# Reading a nanobody's interface with a DUF305 protein

The target is a bacterial DUF305 domain-containing protein, possibly just one domain of it. Every structure and binding effect here comes from computation, and none is a laboratory measurement.

Target sequence: MKKSQMALLSLLVVMPLTGMAQKAEMNMTHNMPDSPASKEYMAGMQKMHHNMMAAMKEQDPDRAFASGMAEHHKGAIAMAETELKYGKDPEMRKMAQEIIKAQKGEIEQLEKWLQK

Starting nanobody: QVKLEESGGGSVQAGGSLRLSCAASGHISSLYTMGWFRQVPGKEREGVARIGTLYGKTWYADSVRDRFTISQDNAKNTVYLQMNSLKLEDTAIYYCTLDGIFYPDGVSEDAVWGQGTQVTVSS

Modelled complex:
Amino acid sequence: MKKSQMALLSLLVVMPLTGMAQKAEMNMTHNMPDSPASKEYMAGMQKMHHNMMAAMKEQDPDRAFASGMAEHHKGAIAMAETELKYGKDPEMRKMAQEIIKAQKGEIEQLEKWLQK
Amino acid sequence: QVKLEESGGGSVQAGGSLRLSCAASGHISSLYTMGWFRQVPGKEREGVARIGTLYGKTWYADSVRDRFTISQDNAKNTVYLQMNSLKLEDTAIYYCTLDGIFYPDGVSEDAVWGQGTQVTVSS
């Protein structure tokens, strides 16, 4: 349940290869308000994308998954932290806190596995 | 258990500068946030500045933005607060914190707190 919802969000961020993905990225750039939150969301997305592409150069598919997914989760946590910095809605702030907690645990497992 | 060692406080004339340090030791995850809160006697604590290991994100209270700079030395698990152009209203006890989550309006229940460092600004 919860992991499926997170995977869907990361697929939107990670799949820049289709025309729809390119249009979404262009629309975000051209139509996004110049708020501090929007700038911070975009900066985090760029760092996540860079790190995931580097991580997925692993030749072993299990290592590529673990490394790439750890970087994906870090991007999700950064997004949630930006929400806690600028967001005011209690429901969304609570969801951000839950995302951080759950995904920090998964990052620890992925990174520990990678060090074997 | 995490411990925080604070240093760098003291007295300075208005317009002057001070630099606070806070070093964390013990078992620390790779993802954490450190920063400072301050408290004027008789008032509630307020956040001053925060910095996180994840992407080096920073936050500053509006009252200190552009005057204070937070930075980190990840090799030493140490954060620094450079306080420039100090004002009388910056006089407070400054508490270092370490937390796993970033809140602009507070810290989690699991936050670790330093013992506090007095900063006094005089005219």
């Amino acid at each position: 349940m919860k992991k499926s919802q997170m995977a869907l969000l990361s697929l939107l961020v990670v799949m820049p290869l289709t025309g729809m993905a390119q249009k979404a990225e262009m629309n975000m750039t051209h139509n996004m308000p110049d708020s501090p939150a929007s700038k911070e969301y975009m900066a985090g997305m760029q760092k996540m994308h860079h790190n995931m592409m580097a991580a997925m150069k692993e030749q072993d598919p299990d290592r590529a998954f673990a490394s790439g997914m750890a970087e994906h989760h870090k991007g999700a946590i950064a997004m949630a932290e930006t929400e806690l910095k600028y967001g005011k809605d209690p429901e969304m702030r609570k969801m951000a806190q839950e995302i951080i907690k759950a995904q920090k645990g998964e990052i620890e497992q992925l990174e520990k596995w990678l060090q074997k | 258990q995490v411990k925080l060692e604070e240093s760098g406080g003291g007295s300075v004339q208005a317009g002057g500068s001070l630099r606070l340090s806070c070093a964390a030791s013990g078992h620390i995850s790779s993802l954490y946030t450190m920063g400072w809160f301050r408290q004027v006697p008789g008032k509630e604590r307020e956040g001053v500045a925060r910095i996180g290991t994840l992407y080096g994100k920073t936050w500053y209270a509006d009252s200190v933005r552009d005057r204070f700079t937070i930075s980190q030395d990840n090799a030493k698990n140490t954060v620094y607060l450079q306080m420039n152009s100090l004002k009388l209203e910056d006089t407070a006890i400054y508490y270092c914190t370490l937390d796993g989550i970033f809140y602009p309006d507070g810290v989690s229940e699991d936050a670790v707190w330093g013992q506090g460092t007095q900063v006094t600004v005089s005219s």

Numbering runs sequentially along each chain, without an antibody scheme.

The nanobody sits against the target's helices using all three binding loops. In CDR1, L31 touches target K104. In CDR2, L54 and Y55 lie around target A78, while K57 forms salt bridges with target E40 and E81. CDR3 stretches across target K104, I100, Q97, L84 and R93.

Each variant puts substitutions into the baseline, the best binder so far, and is compared with it.

## The loops facing target E81 and Q97

Problem: Does L54R+Y103L make the predicted association less stable?

Solution: Yes, it becomes less stable. In the baseline, L54 rests on target K74, I77 and A78, and Y103 hydrogen-bonds to target Q97. Arginine may suit that largely nonpolar patch poorly, but the variant cannot be placed reliably and neither substitution is isolated.

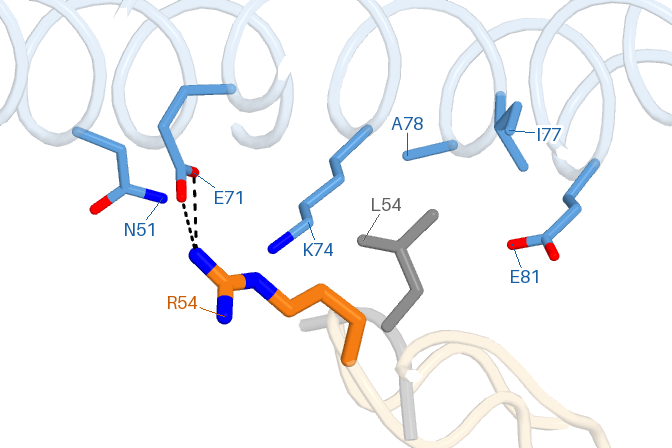
L54R near target K74, I77 and A78, with the old side chain gray, the new one orange and target residues blue. In every panel, a dashed line is a polar contact in that particular model; the text counts only contacts that most of the models share.

Problem: True or false: G52S would cost the binder some predicted binding.

Solution: False; it gains binding. Glycine makes no steady contact, whereas serine's small hydroxyl hydrogen-bonds to target E81. That bond seems to outweigh several losses, including K57's salt bridge to E81, which becomes a packing contact. G52S joins the baseline.

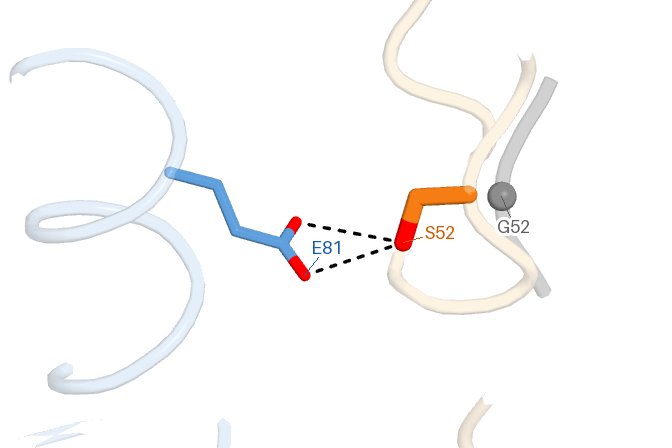
G52S beside target E81.

Problem: Could you let me know whether S52G+T53S+Y103R is likely to hurt the interaction?

Solution: Yes, it likely does. The hydrogen bond from S52 to target E81 disappears, and arginine fails to keep Y103's packing against target Q97. Either loss could matter. Position 53 makes no steady contact before or after.

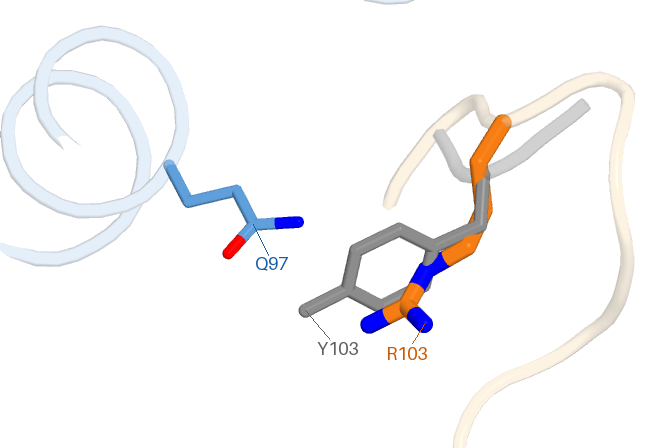
Y103R near target Q97.

## CDR2 beside target K47

Problem: Will the modelled target be bound less tightly after S52Y+Y55E+D105Y?

Solution: Yes, far less tightly. The substitutions remove S52's small hydroxyl, Y55's ring against target G44, K47 and A78, and the charge with which D105 pairs with target R93. No dependable arrangement emerges to separate their effects.

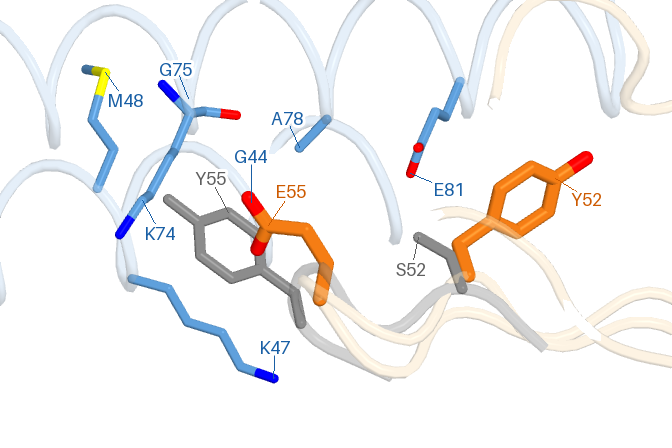
Y55E and S52Y overlaid on the baseline pose, near target G44, K47, A78 and E81.

Problem: Does Y55N leave predicted binding better or worse than the baseline?

Solution: Much worse, and the binder's placement becomes uncertain. This single substitution isolates Y55. Target G44 and A78 have little or no side chain, which probably leaves room for a broad ring to lie against the helices. Small, polar asparagine cannot cover that surface.

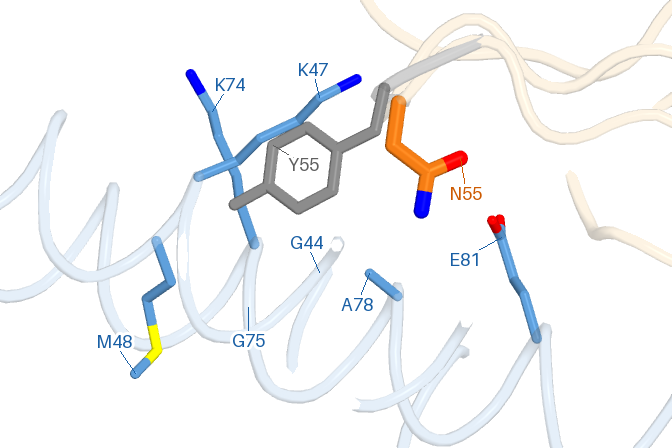
Y55N overlaid on the baseline pose, near target G44, K47 and A78.

## CDR3 at target I100

Problem: Does S52G+I101G destabilize the computed complex?

Solution: Yes, greatly, and the docking is unreliable. The variant gives up the serine that bonds to target E81 and an isoleucine that grazes target I100. Glycine might also loosen CDR3, though the two effects cannot be separated.

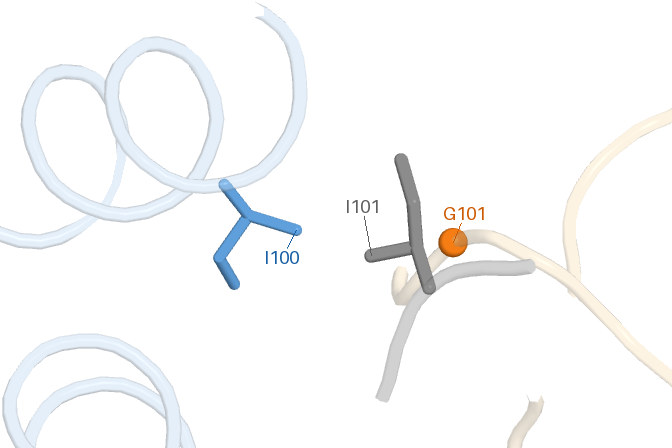
I101G overlaid on the baseline pose, beside target I100.

Problem: True or false: I101A would cost some predicted binding.

Solution: True, binding is lost. Isoleucine only brushes target I100, but alanine makes no steady contact at all. Nonpolar bulk here seems to matter more than that light touch suggests.

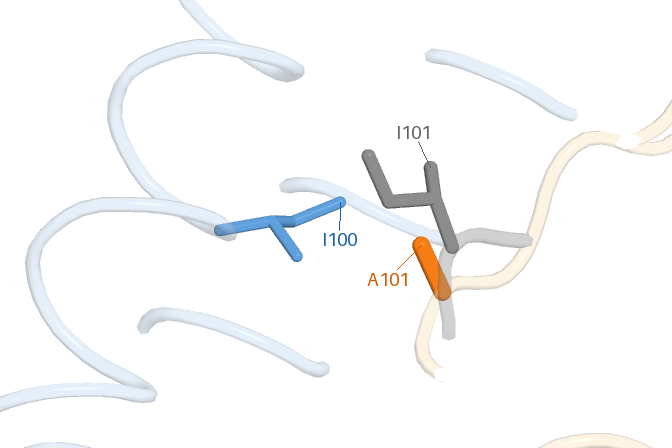
I101A beside target I100.

## CDR2 along target K47 and K74

Problem: Is S29D+Y55K+T58A likely to hurt the interaction?

Solution: Yes, it likely hurts badly. In the baseline, S29 skims target K104 and E108, and T58's backbone bonds to target K85. Trading Y55's ring for a positive charge beside target K47 is a plausible cause, but with three substitutions and no trustworthy placement, that remains an inference.

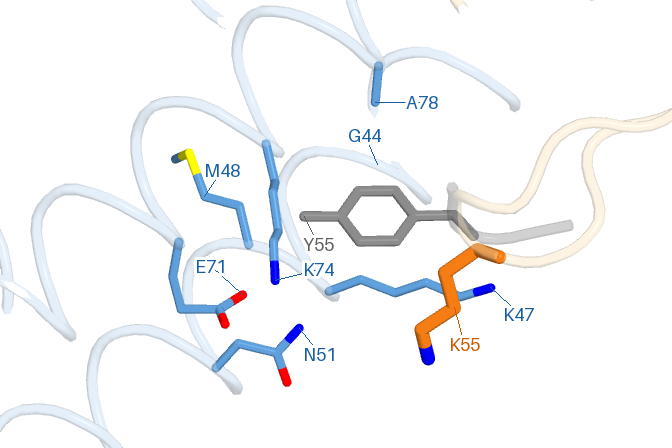
Y55K overlaid on the baseline pose, near target G44, K47 and A78.

Problem: Will the target be held less tightly in the prediction after L54H?

Solution: Yes, less tightly. Histidine still touches target K74, I77 and A78, and even adds a hydrogen bond to K74's backbone. The contacts alone do not explain the drop; nonpolar leucine may simply suit this patch better.

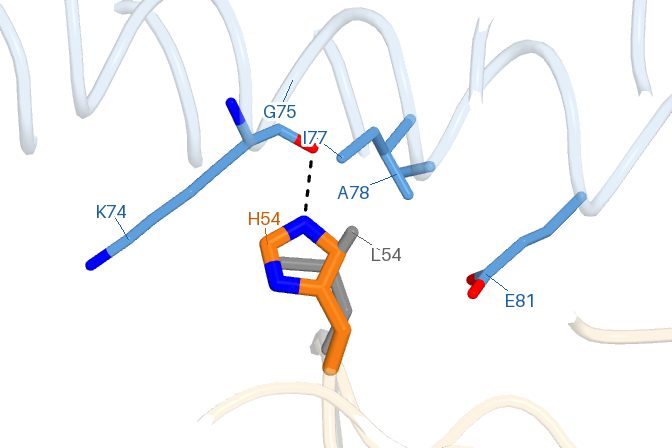
L54H among target K74, I77 and A78.

## Between target L84 and K104

Problem: Tell me whether S52R+G100T+Y103W leaves predicted binding better or worse.

Solution: Far worse. All three side chains grow: at S52's bond to target E81, G100's backbone bond to target K104, and Y103's contact with target Q97. Crowding is possible, but the model settles on no clear arrangement.

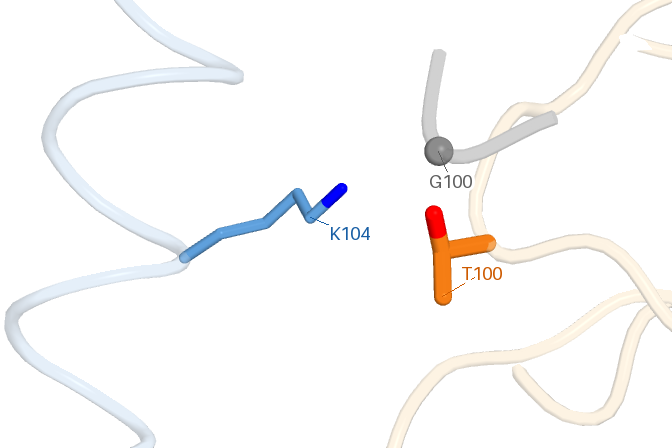
G100T beside target K104.

Problem: Does Y103L make the modelled association less stable?

Solution: No, it becomes more stable. Leucine keeps the contact with target Q97 and adds one with target L84, a natural nonpolar partner. Neighboring I101 now reaches Q97 too. This suggests that L54R was the liability in the earlier pairing. Y103L is carried forward.

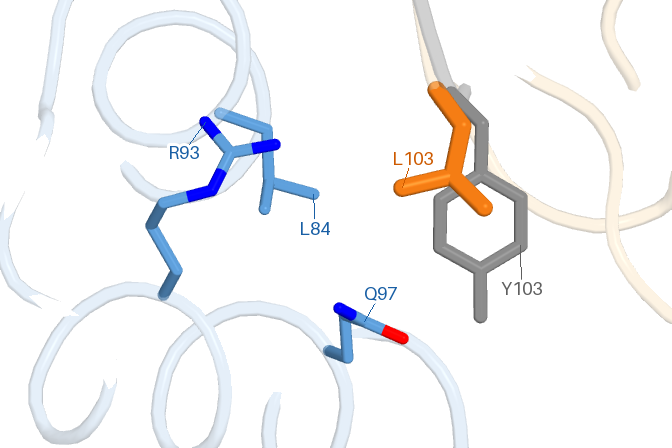
Y103L among target L84, R93 and Q97.

## The CDR2 face

Problem: True or false: L54M+Y55D would cost predicted binding.

Solution: True, a great deal. Aspartate forms a salt bridge with target K47 but loses the ring's packing, and methionine misses target A78. The binder shifts, gaining hydrogen bonds to target E108 and, through F102's backbone, E81, while losing the links from S52 to E81 and K57 to target E40. The new polar contacts appear to be poor compensation.

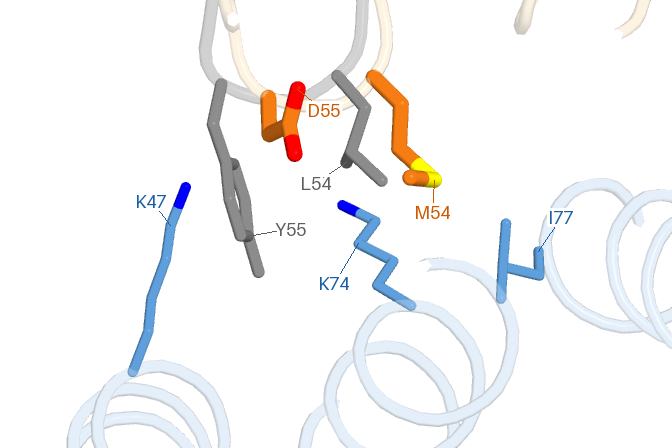
Y55D and L54M near target K47, K74 and I77, with the previous binder overlaid on the new pose.

## CDR3 and its neighbors, from target E81 to K104

Problem: Would you expect L31I+G100D to hurt the interaction?

Solution: No, it is expected to help. Isoleucine preserves leucine's contacts with target K104. Aspartate keeps glycine's backbone bond to that lysine and adds a salt bridge. Charge pairing is the likelier explanation, though neither substitution is tested alone. Both enter the baseline.

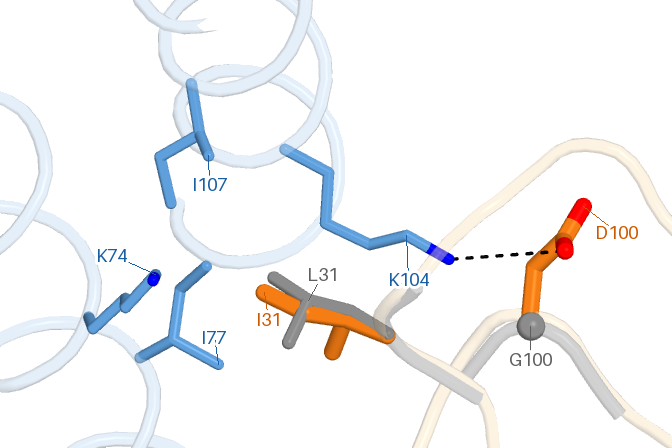
L31I and G100D near target I77, K104 and I107.

Problem: Does S108T loosen the predicted hold on the target?

Solution: No, it is about equally tight. Neither serine nor threonine touches the target steadily. Elsewhere K57 picks up a contact with target K85, with no clear benefit, and the baseline stays.

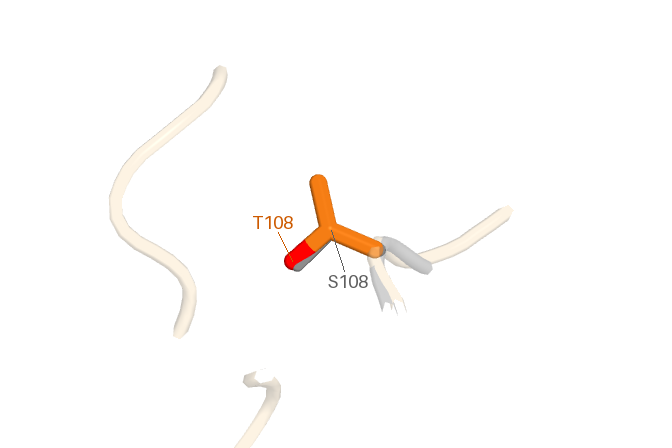
S108T, with no target residue close enough to draw.

Problem: Is computed binding better or worse with F102W+D105G?

Solution: Much worse. Phenylalanine lies against target E81 and K85; tryptophan trades K85 for target L84 and bonds to E81's backbone. Glycine drops D105's faint contact with target R93, and I101 loses target I100. The bigger ring or a more flexible loop could be disturbing CDR3.

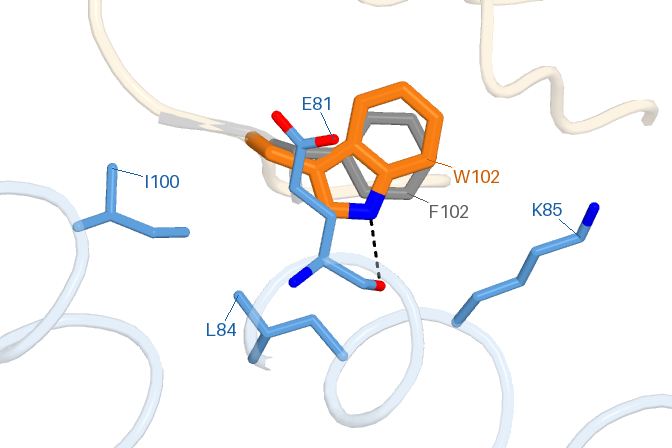
F102W among target E81, L84, K85 and I100.

## Around target E40 and K104

Problem: Does S29H+K57T make the predicted association less stable?

Solution: No, stability is about the same. Threonine gives up lysine's salt bridge to target E40 and hydrogen bond to target T82, bonding to target E81 instead. Histidine engages target K104 more closely than serine, and Y55 gains contacts with target K74 and G75. Gains and losses may cancel. Neither substitution is kept.

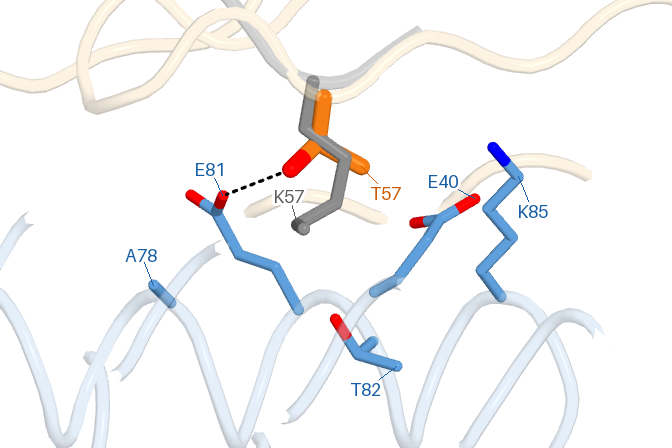
K57T near target E40, E81 and T82.

Problem: True or false: T53S+D100E+S108T would cost some predicted binding.

Solution: False; it gains binding. Glutamate retains aspartate's backbone bond and salt bridge to target K104, and its longer reach might improve the geometry. Positions 53 and 108 make no steady contact, while K57 again meets target K85, as with S108T alone. The contacts do not settle the cause. All three are carried forward.

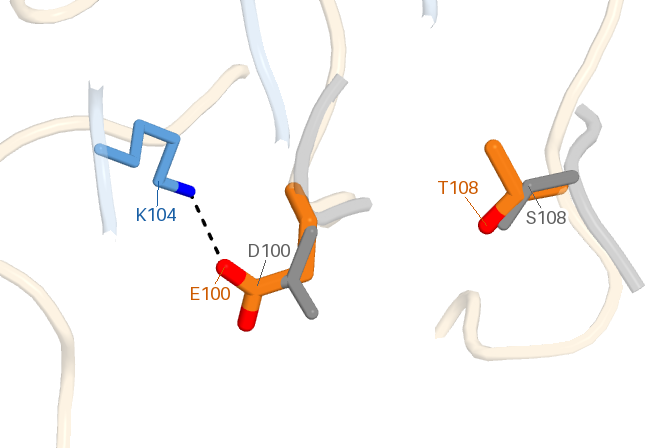
D100E and S108T, with target K104.

Problem: Is Y55F+K57R+F102R likely to hurt the interaction?

Solution: Yes, it likely hurts severely, leaving the binder's position unresolved. Position 55 loses its hydroxyl, a bulkier cation replaces K57 near target E40, and a positive charge replaces F102's ring beside target E81 and K85. Any of these could be responsible.

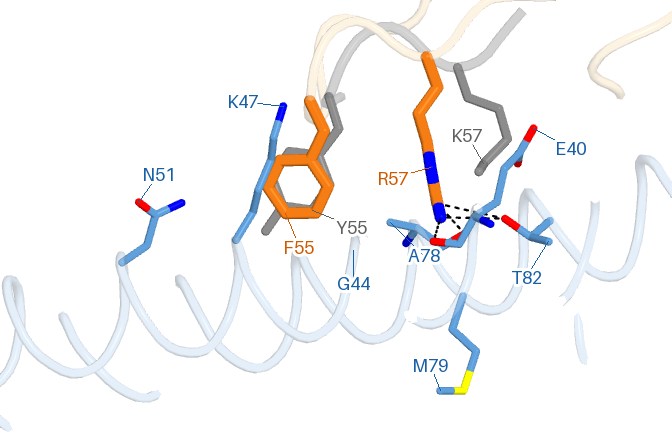
Y55F and K57R near target E40, G44, K47 and T82.

## What this target wants

The best design carries L31I+G52S+T53S+D100E+Y103L+S108T, with the original G100 reaching glutamate by way of aspartate. It is predicted to bind far better than the start, with a confidently modelled interface.

Final nanobody: QVKLEESGGGSVQAGGSLRLSCAASGHISSIYTMGWFRQVPGKEREGVARISSLYGKTWYADSVRDRFTISQDNAKNTVYLQMNSLKLEDTAIYYCTLDEIFLPDGVTEDAVWGQGTQVTVSS

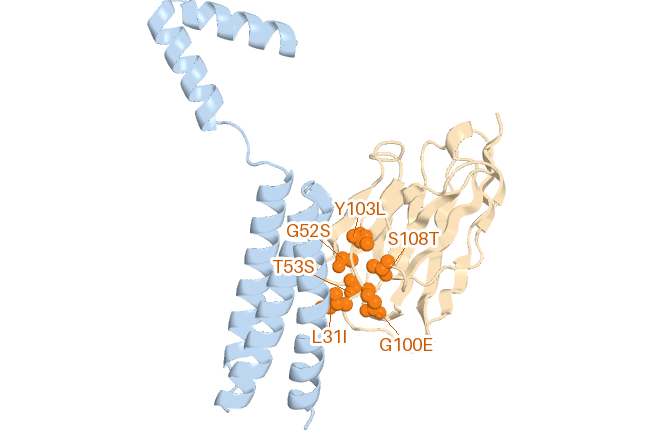
The final complex, with the target pale blue, the binder pale orange and side chains that differ from the start as orange spheres.

In CDR2, the predictions favor a small hydrogen-bond donor at 52 for target E81, leucine at 54 against target I77 and A78, and tyrosine at 55 across target G44, K47 and A78. K57 pairs with target E40, though a variant without it holds level, and T58's backbone bonds to target K85.

In CDR3, they favor an acidic residue at 100 for target K104, which CDR1's I31 also touches. Nonpolar side chains follow: I101 against target I100, F102 against target E81 and K85, and L103 and P104 against target L84.

The predictions argue against small polar or charged replacements for Y55, histidine or arginine at 54, and shrinking I101. Bulky residues at 52 and replacements for F102 also fare poorly, though only in combinations. An extra hydrogen bond or salt bridge looks most useful when the surrounding nonpolar fit stays intact.